The target is the ribosomal silencing factor RsfS from Legionellales.

Target sequence: MSEQPLLLKKLVKALDDNQAIDIVTINVTQQTSVTDYMVICSGRSSRHVKAIAELVIEKMKAEGLKALSQNGLETGEWVLVDFGDFVLHVMLADIRSFYNLEGLWQNPSNN

Starting nanobody, numbered sequentially along the chain: EVQLVESGGGVVQPGGSLRLSCVASRISLGNGIVAWYRQTPGNQRDWLATIILTYYGLYADSVKGRFTVSRDNAKNTVYLQMNSLRPEDTALYYCRDQARNYWGQGTLVTVSS

Nothing here was tested at the bench, and every structure and every change in binding is a computed prediction.

What does the mutation I33V do to the nanobody? Its Ile33, in the CDR1 loop, rests against the target's Trp78 and Leu101.

Prediction: The mutation is expected to help, and this design becomes the current lead. Val33 only grazes target residues Trp78, Tyr99, Leu101 and Leu104, while the binder's Thr54 gains a hydrogen bond to the target's Asn71. A smaller side chain that is still hydrophobic may let the neighboring CDR2 loop settle more comfortably.

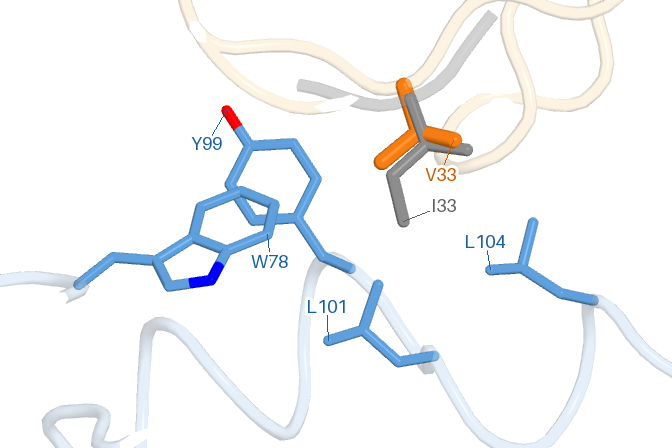
I33V beside Trp78, Tyr99, Leu101 and Leu104, with the old side chain in gray, the new one in orange and target residues in blue. In every panel, a dashed line is a polar contact in that particular model; the text counts only contacts that most of the models share.

How do T50E and Y56F fare together in CDR2? The binder's Thr50 just reaches the target's Leu104, and its Tyr56 lies against the target's Leu80, Asp82 and Val87.

Prediction: The pair ranks far lower, with no reliable placement on the target. Glutamate may be paying to bury a charge beside a leucine, though the lost tyrosine hydroxyl could also contribute.

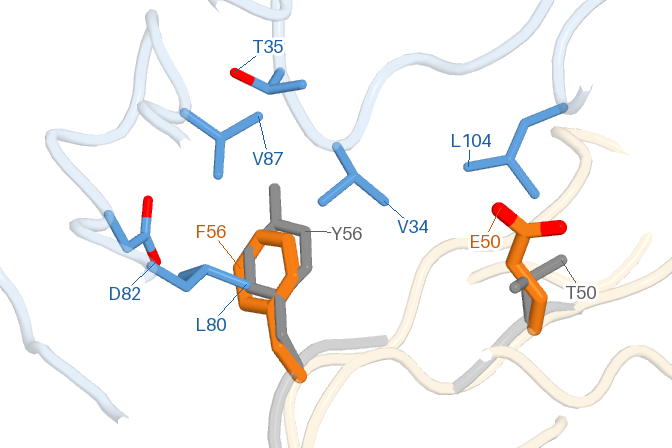
T50E and Y56F overlaid on the earlier pose, with target residues Leu80, Asp82, Val87 and Leu104.

What about T50V with L53I? Thr50 has only that faint contact with the target's Leu104, while Leu53, also in CDR2, sits against the target's Asn71, Trp78 and Leu80.

Prediction: This design is predicted to bind better and takes over as the current lead. Val50 packs properly against Leu104, and Ile53 keeps the leucine's partners. The binder's Val33 and Ile52 gain contact with the target's Leu101, although Ile52 leaves Leu80 and the hydrogen bond from Thr54 to Asn71 disappears. Trading threonine's hydroxyl for a methyl plausibly suits the greasy surface, but either mutation could be responsible.

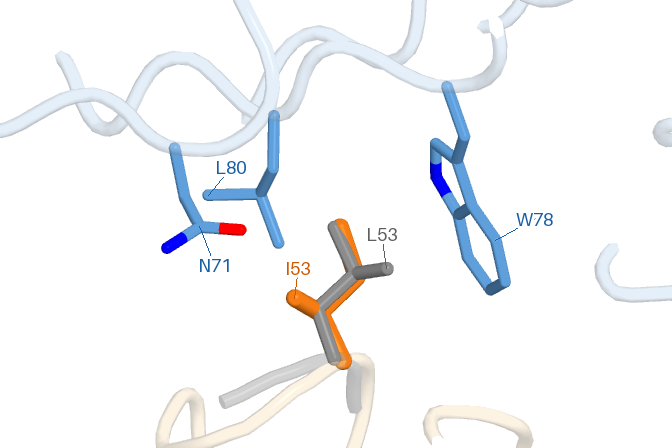
L53I with the target's Asn71, Trp78 and Leu80.

What happens with I53T, Y56H and L58F, all in CDR2? Ile53 contacts the target's Asn71, Trp78 and Leu80. Tyr56 covers target residues Leu80, Asp82 and Val87, and Leu58 meets Val34 and Trp105.

Prediction: The trio is expected to hurt badly, and no convincing complex emerges. Threonine and histidine both bring polarity to a largely hydrophobic patch, which may be the trouble, but the extra bulk at 58 cannot be ruled out.

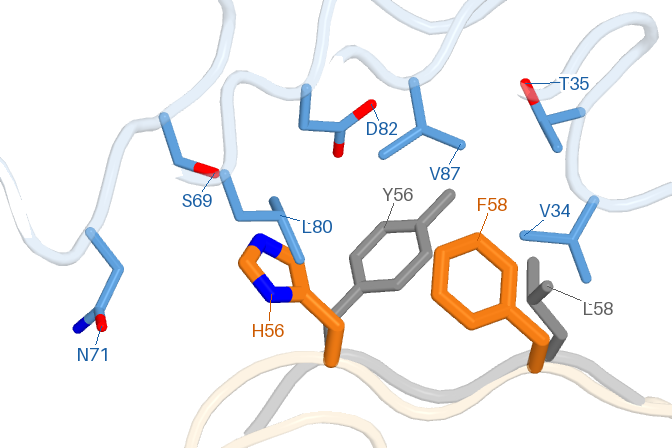
Y56H and L58F superimposed on the earlier pose, near the target's Val34, Leu80, Asp82 and Val87.

How does the binder respond to G57Y and L58S? In CDR2, Gly57 brushes the target's Val34, and Leu58 nestles against Val34 and Trp105.

Prediction: The variant ranks far below the current lead. Tyr57 makes no more of Val34 than glycine did, and Ser58 loses Trp105, only skimming the target's Thr32 and Val34. The binder gains a few contacts elsewhere, but its Ile52 and Ile53 let go of the target's Leu101 and Leu80, respectively. Serine probably leaves a hydrophobic space unfilled, and replacing glycine may strain the loop.

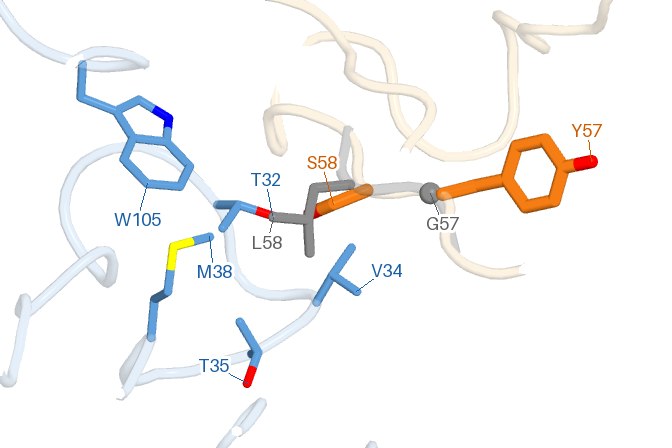
G57Y and L58S with target residues Thr32, Val34 and Trp105.

What comes of G32R, I53R and L58W? Gly32, in CDR1, lightly touches the target's Trp78 and Tyr99. Ile53 leans on target residues Asn71, Trp78 and Leu80, and Leu58 on Val34 and Trp105.

Prediction: Binding is predicted to be much worse. Arg32 reaches the target's Phe98 and Tyr99, Arg53 hydrogen-bonds to the Trp78 backbone, and Trp58 spreads across Val28, Val34, Thr35, Met38, Val87 and Trp105. However, position 53 gives up Asn71 and Leu80, and the binder's Ile52 loses the target's Leu101. The larger side chains may be prying the original fit apart even as they add contacts.

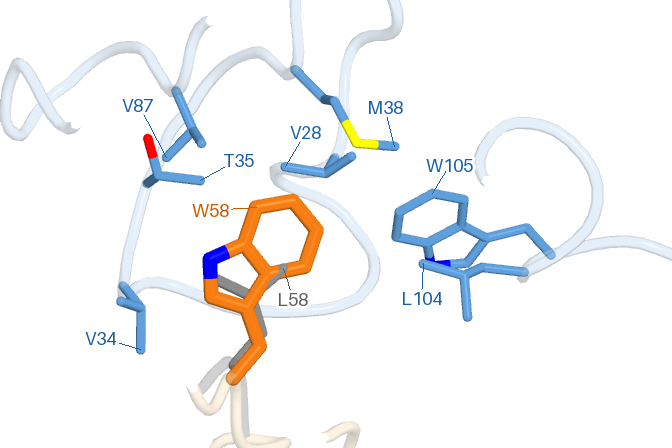
L58W among the target's Val28, Val34, Thr35, Met38, Val87 and Trp105.

Where do I52H, Y56F and N101D leave the design? In CDR2, Ile52 packs against the target's Trp78 and Leu101, and Tyr56 against Leu80, Asp82 and Val87. The binder's Asn101, in CDR3, hardly reaches the target's Asn110.

Prediction: The design ranks much lower and has no dependable pose. A polar histidine between tryptophan and leucine is a reasonable suspect, though this trial does not separate it from the other mutations.

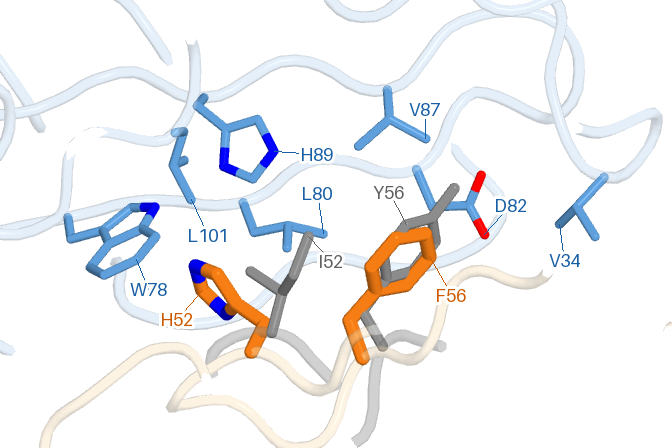
I52H and Y56F near the target's Trp78, Leu80, Asp82, Val87 and Leu101.

What is the effect of G32N, Y55D and R96Q? Gly32 grazes the target's Trp78 and Tyr99. Tyr55, in CDR2, hydrogen-bonds to the target's Ser69 and rests on Asn71, while Arg96, in CDR3, makes slight contact with the target's Pro108.

Prediction: Together they are expected to hurt a great deal. The binder cannot be placed with confidence, so there are no new contacts to tell us which mutation matters.

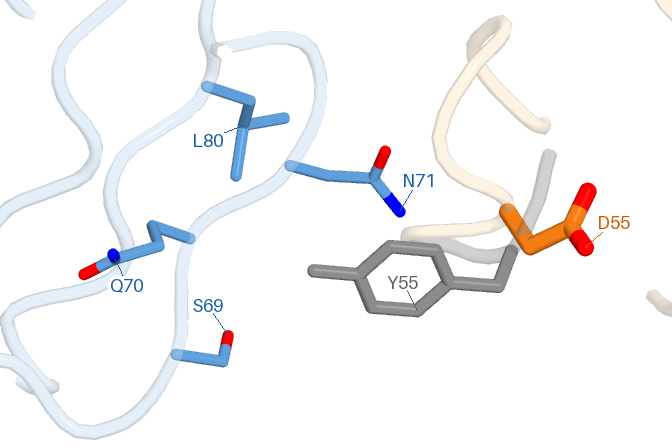
Y55D beside the target's Ser69, Gln70, Asn71 and Leu80.

How about G32P, I53E and A99L? Gly32 sits at the edge of the target's Trp78 and Tyr99, and Ile53 against Asn71, Trp78 and Leu80. The binder's Ala99, in CDR3, contacts the target's Phe98 and Tyr99.

Prediction: This combination ranks far lower, and the nanobody docks differently. Pro32 now meets the target's Asn71 and Leu80, while Leu99 moves to Asn71 and Trp78 and forms a backbone hydrogen bond to Thr75. Glu53 ends up near the target's Asp82, where like charges should repel. The original fit probably cannot accommodate this set of side chains.

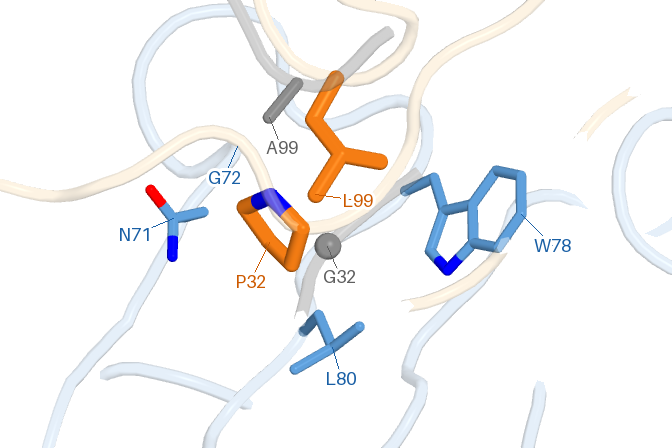
G32P and A99L with the target's Asn71, Gly72, Trp78 and Leu80, the old binder overlaid on the new pose.

What does Y56F do alone? The binder's Tyr56 lies across the target's Leu80, Asp82 and Val87, and the mutation removes only its hydroxyl.

Prediction: The variant is predicted to bind worse. Phe56 keeps the same partners, and the binder's Val33 loses contact with the target's Trp78. These contacts do not really explain the drop. The hydroxyl may suit the polar surroundings of Asp82, although no hydrogen bond is modelled there.

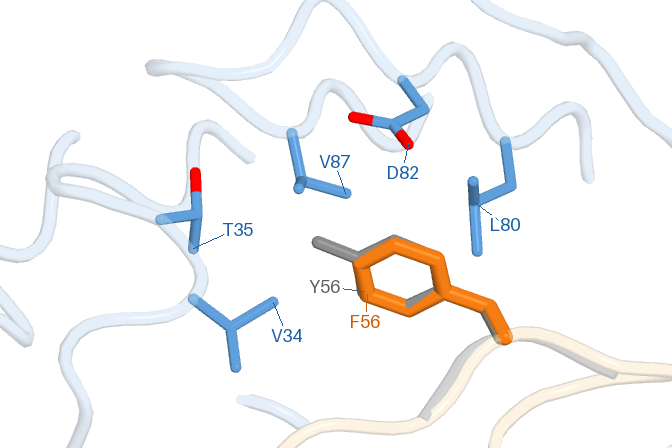
Y56F with target residues Leu80, Asp82 and Val87.

What follows from V50W, Y55T and R100I? Val50 packs against the target's Leu104, and Tyr55 engages the target's Ser69 and Asn71. Arg100, in CDR3, lies along the target's Phe98.

Prediction: The set is expected to hurt severely, leaving no trustworthy pose. Tryptophan may be too large for a space that valine fills, but the other mutations remove contacts of their own.

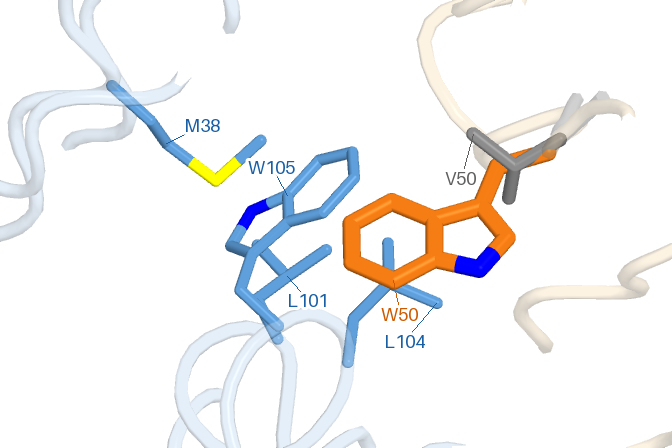
V50W laid onto the earlier pose, with the target's Met38, Leu101, Leu104 and Trp105.

What if Y56F is paired with R100F? Tyr56 contacts the target's Leu80, Asp82 and Val87, and Arg100 contacts its Phe98.

Prediction: The pair ranks far lower and has no credible docking arrangement. Y56F alone cost less and kept its contacts, so R100F appears to add damage, at least in this combination. Arginine can lie against an aromatic ring while keeping its charge in water, which may suit this spot better than a second ring does.

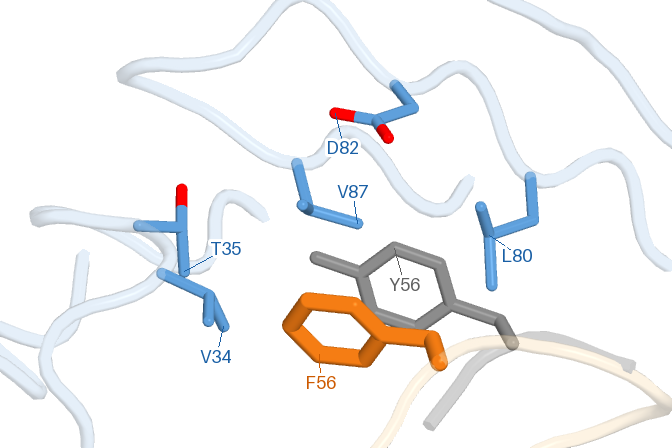
Y56F near the target's Val34, Leu80, Asp82 and Val87.

How do I52R, I53L and R100V play out? Ile52 sits against the target's Trp78 and Leu101, Ile53 against Asn71, Trp78 and Leu80, and Arg100 against Phe98.

Prediction: The variant is predicted to bind far worse, and its position on the target is uncertain. Leucine at 53 was compatible with docking in earlier designs, so suspicion falls more on a charge at 52 or the loss of Arg100.

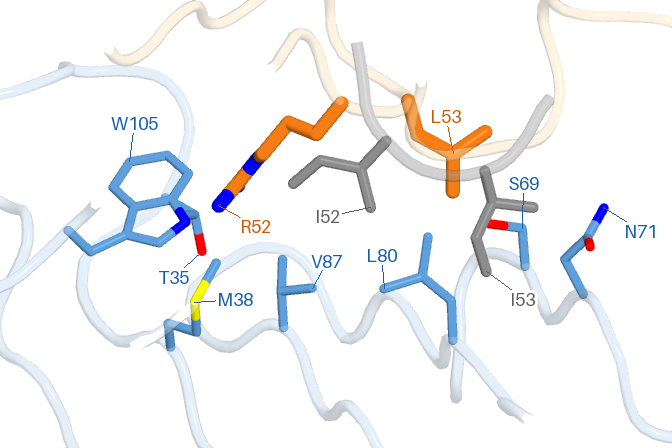
I52R and I53L with target residues including Met38, Asn71, Leu80 and Trp105.

What do T54L and R96F change? Thr54, in CDR2, only brushes the target's Asn71, and Arg96 does the same to the target's Pro108.

Prediction: The design ranks about the same, so the current lead stays. Leu54 still just grazes Asn71, and Phe96 finds no lasting partner. The binder's Gln98 gains a hydrogen bond to the backbone of the target's Gly103, while its Val33 loses Trp78. Both mutated positions seem peripheral enough for added hydrophobic bulk to matter little.

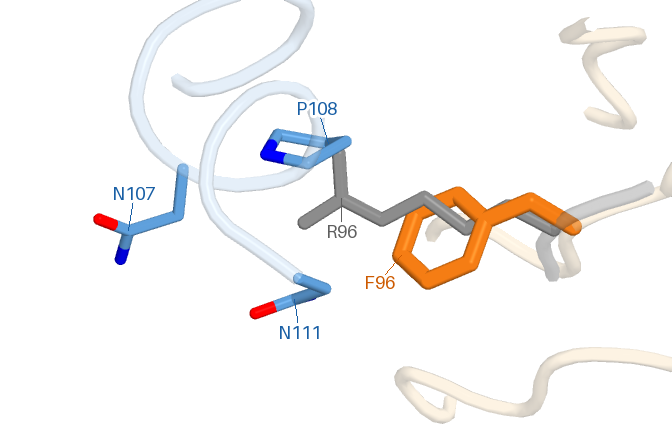
R96F beside the target's Asn107, Pro108 and Asn111.

Where does I52A with R100T land? The binder's Ile52 contacts the target's Trp78 and Leu101, and its Arg100 contacts Phe98.

Prediction: It falls far down the ranking, without a well-defined complex. Both mutations shorten side chains that touched aromatic residues, so lost packing is a likely cause, though their shares are unknown.

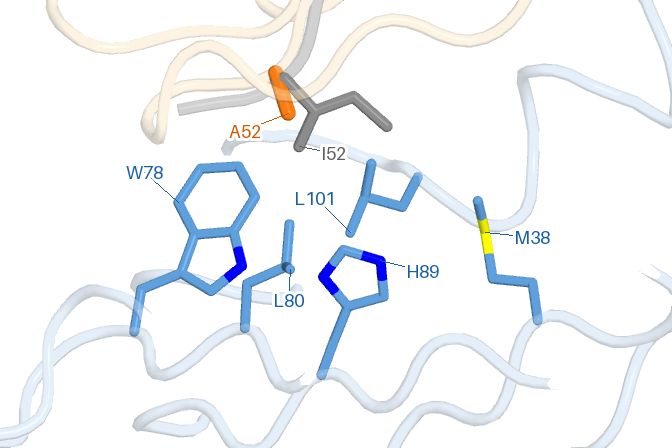
I52A overlaid on the earlier pose, with the target's Trp78, Leu80, His89 and Leu101.

How does the design take V33T and Y55L? Val33 now fits against the target's Trp78, Tyr99, Leu101 and Leu104. Tyr55 hydrogen-bonds to the target's Ser69 and lies on Asn71.

Prediction: Much worse binding is predicted, and no pose is convincing. Threonine keeps valine's shape but puts a hydroxyl into a hydrophobic cluster, which may be costly. The leucine at 55 could also play a part.

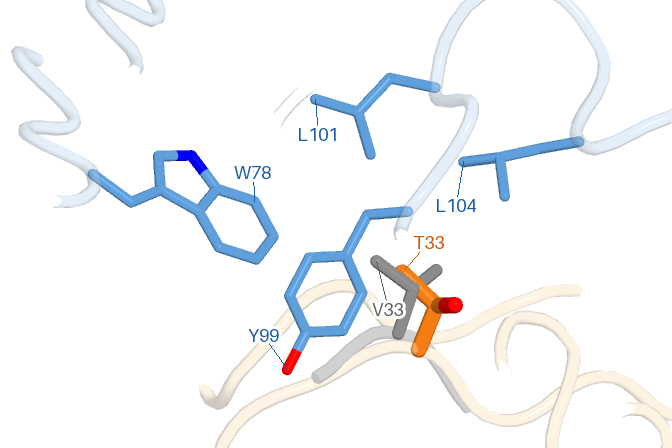
V33T with target residues Trp78, Tyr99, Leu101 and Leu104.

What happens with Y55E, Y59W and Q98H? Tyr55 engages the target's Ser69 and Asn71, and Tyr59, in CDR2, makes a backbone hydrogen bond to the target's Thr32. Gln98, in CDR3, hydrogen-bonds to the backbone of the target's Asn100 and packs against Asn100 and Leu104.

Prediction: This design ranks higher and becomes the current lead. Trp59 keeps the backbone bond and adds packing against the target's Val34, while His98 retains the Asn100 bond and the Leu104 contact. Glu55 loses Ser69 and scarcely touches Asn71, so tyrosine is not essential there. A few contacts lapse elsewhere, including that of the binder's Val33 with the target's Leu101. The larger ring at 59 may explain the gain, but none of these mutations was tried alone.

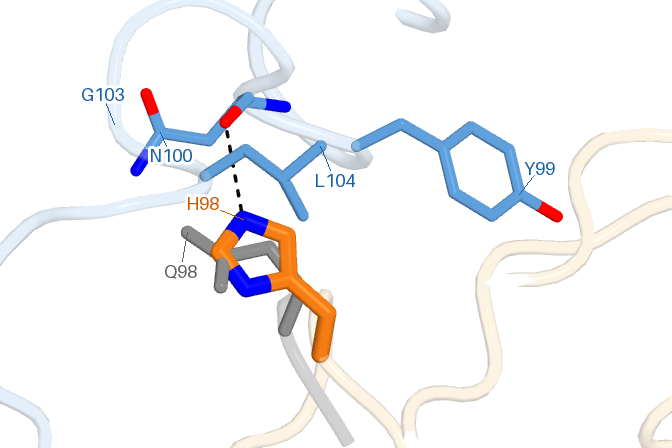
Q98H with the target's Tyr99, Asn100, Gly103 and Leu104.

That design is the best overall, carrying I33V, T50V, L53I, Y55E, Y59W and Q98H. It is predicted to bind far better than the starting nanobody, with a confidently modelled interface.

Final sequence: EVQLVESGGGVVQPGGSLRLSCVASRISLGNGVVAWYRQTPGNQRDWLAVIIITEYGLWADSVKGRFTVSRDNAKNTVYLQMNSLRPEDTALYYCRDHARNYWGQGTLVTVSS

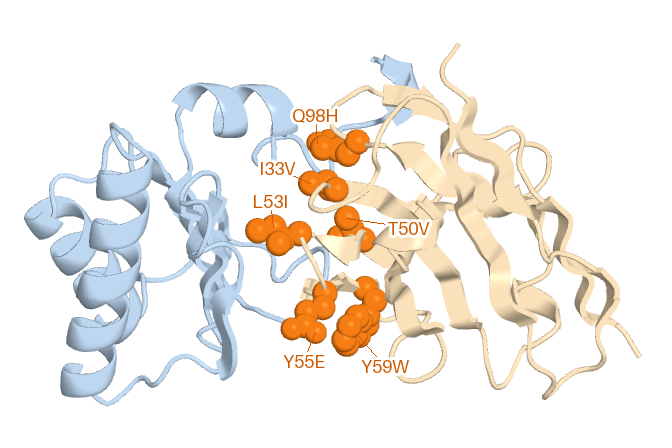
The final complex, with the target in pale blue, the binder in pale orange and side chains that differ from the start as orange spheres.

For RsfS, the predictions favor a binder that covers a hydrophobic surface with moderately sized aliphatic side chains, mostly from CDR2. The binder's Val33, Ile52 and Ile53 gather around the target's Trp78, with both isoleucines also reaching Leu80. Val50 meets the target's Leu104, and Leu58 fits against Val34 and Trp105. At binder position 56, facing Leu80, Asp82 and Val87, tyrosine is preferred to phenylalanine.

Around this core, the favored design hydrogen-bonds to the target's Thr32 through the backbone of Trp59, to Ser33 through framework residues Asp61 and Lys64, and to the Asn100 backbone through His98. Its Ala99 and Arg100 cover the target's Phe98, and every variant that replaced Arg100 ranked far lower. Binder positions 54 and 96 look more forgiving, and 55 can accept glutamate in the final combination.

The predictions argue against charged or polar side chains at binder positions 33, 50, 52 and 53, large size changes at 50, 52 and 58, and replacing Gly32. Those warnings come from combined mutations, so they are firmer as a pattern than for any single position.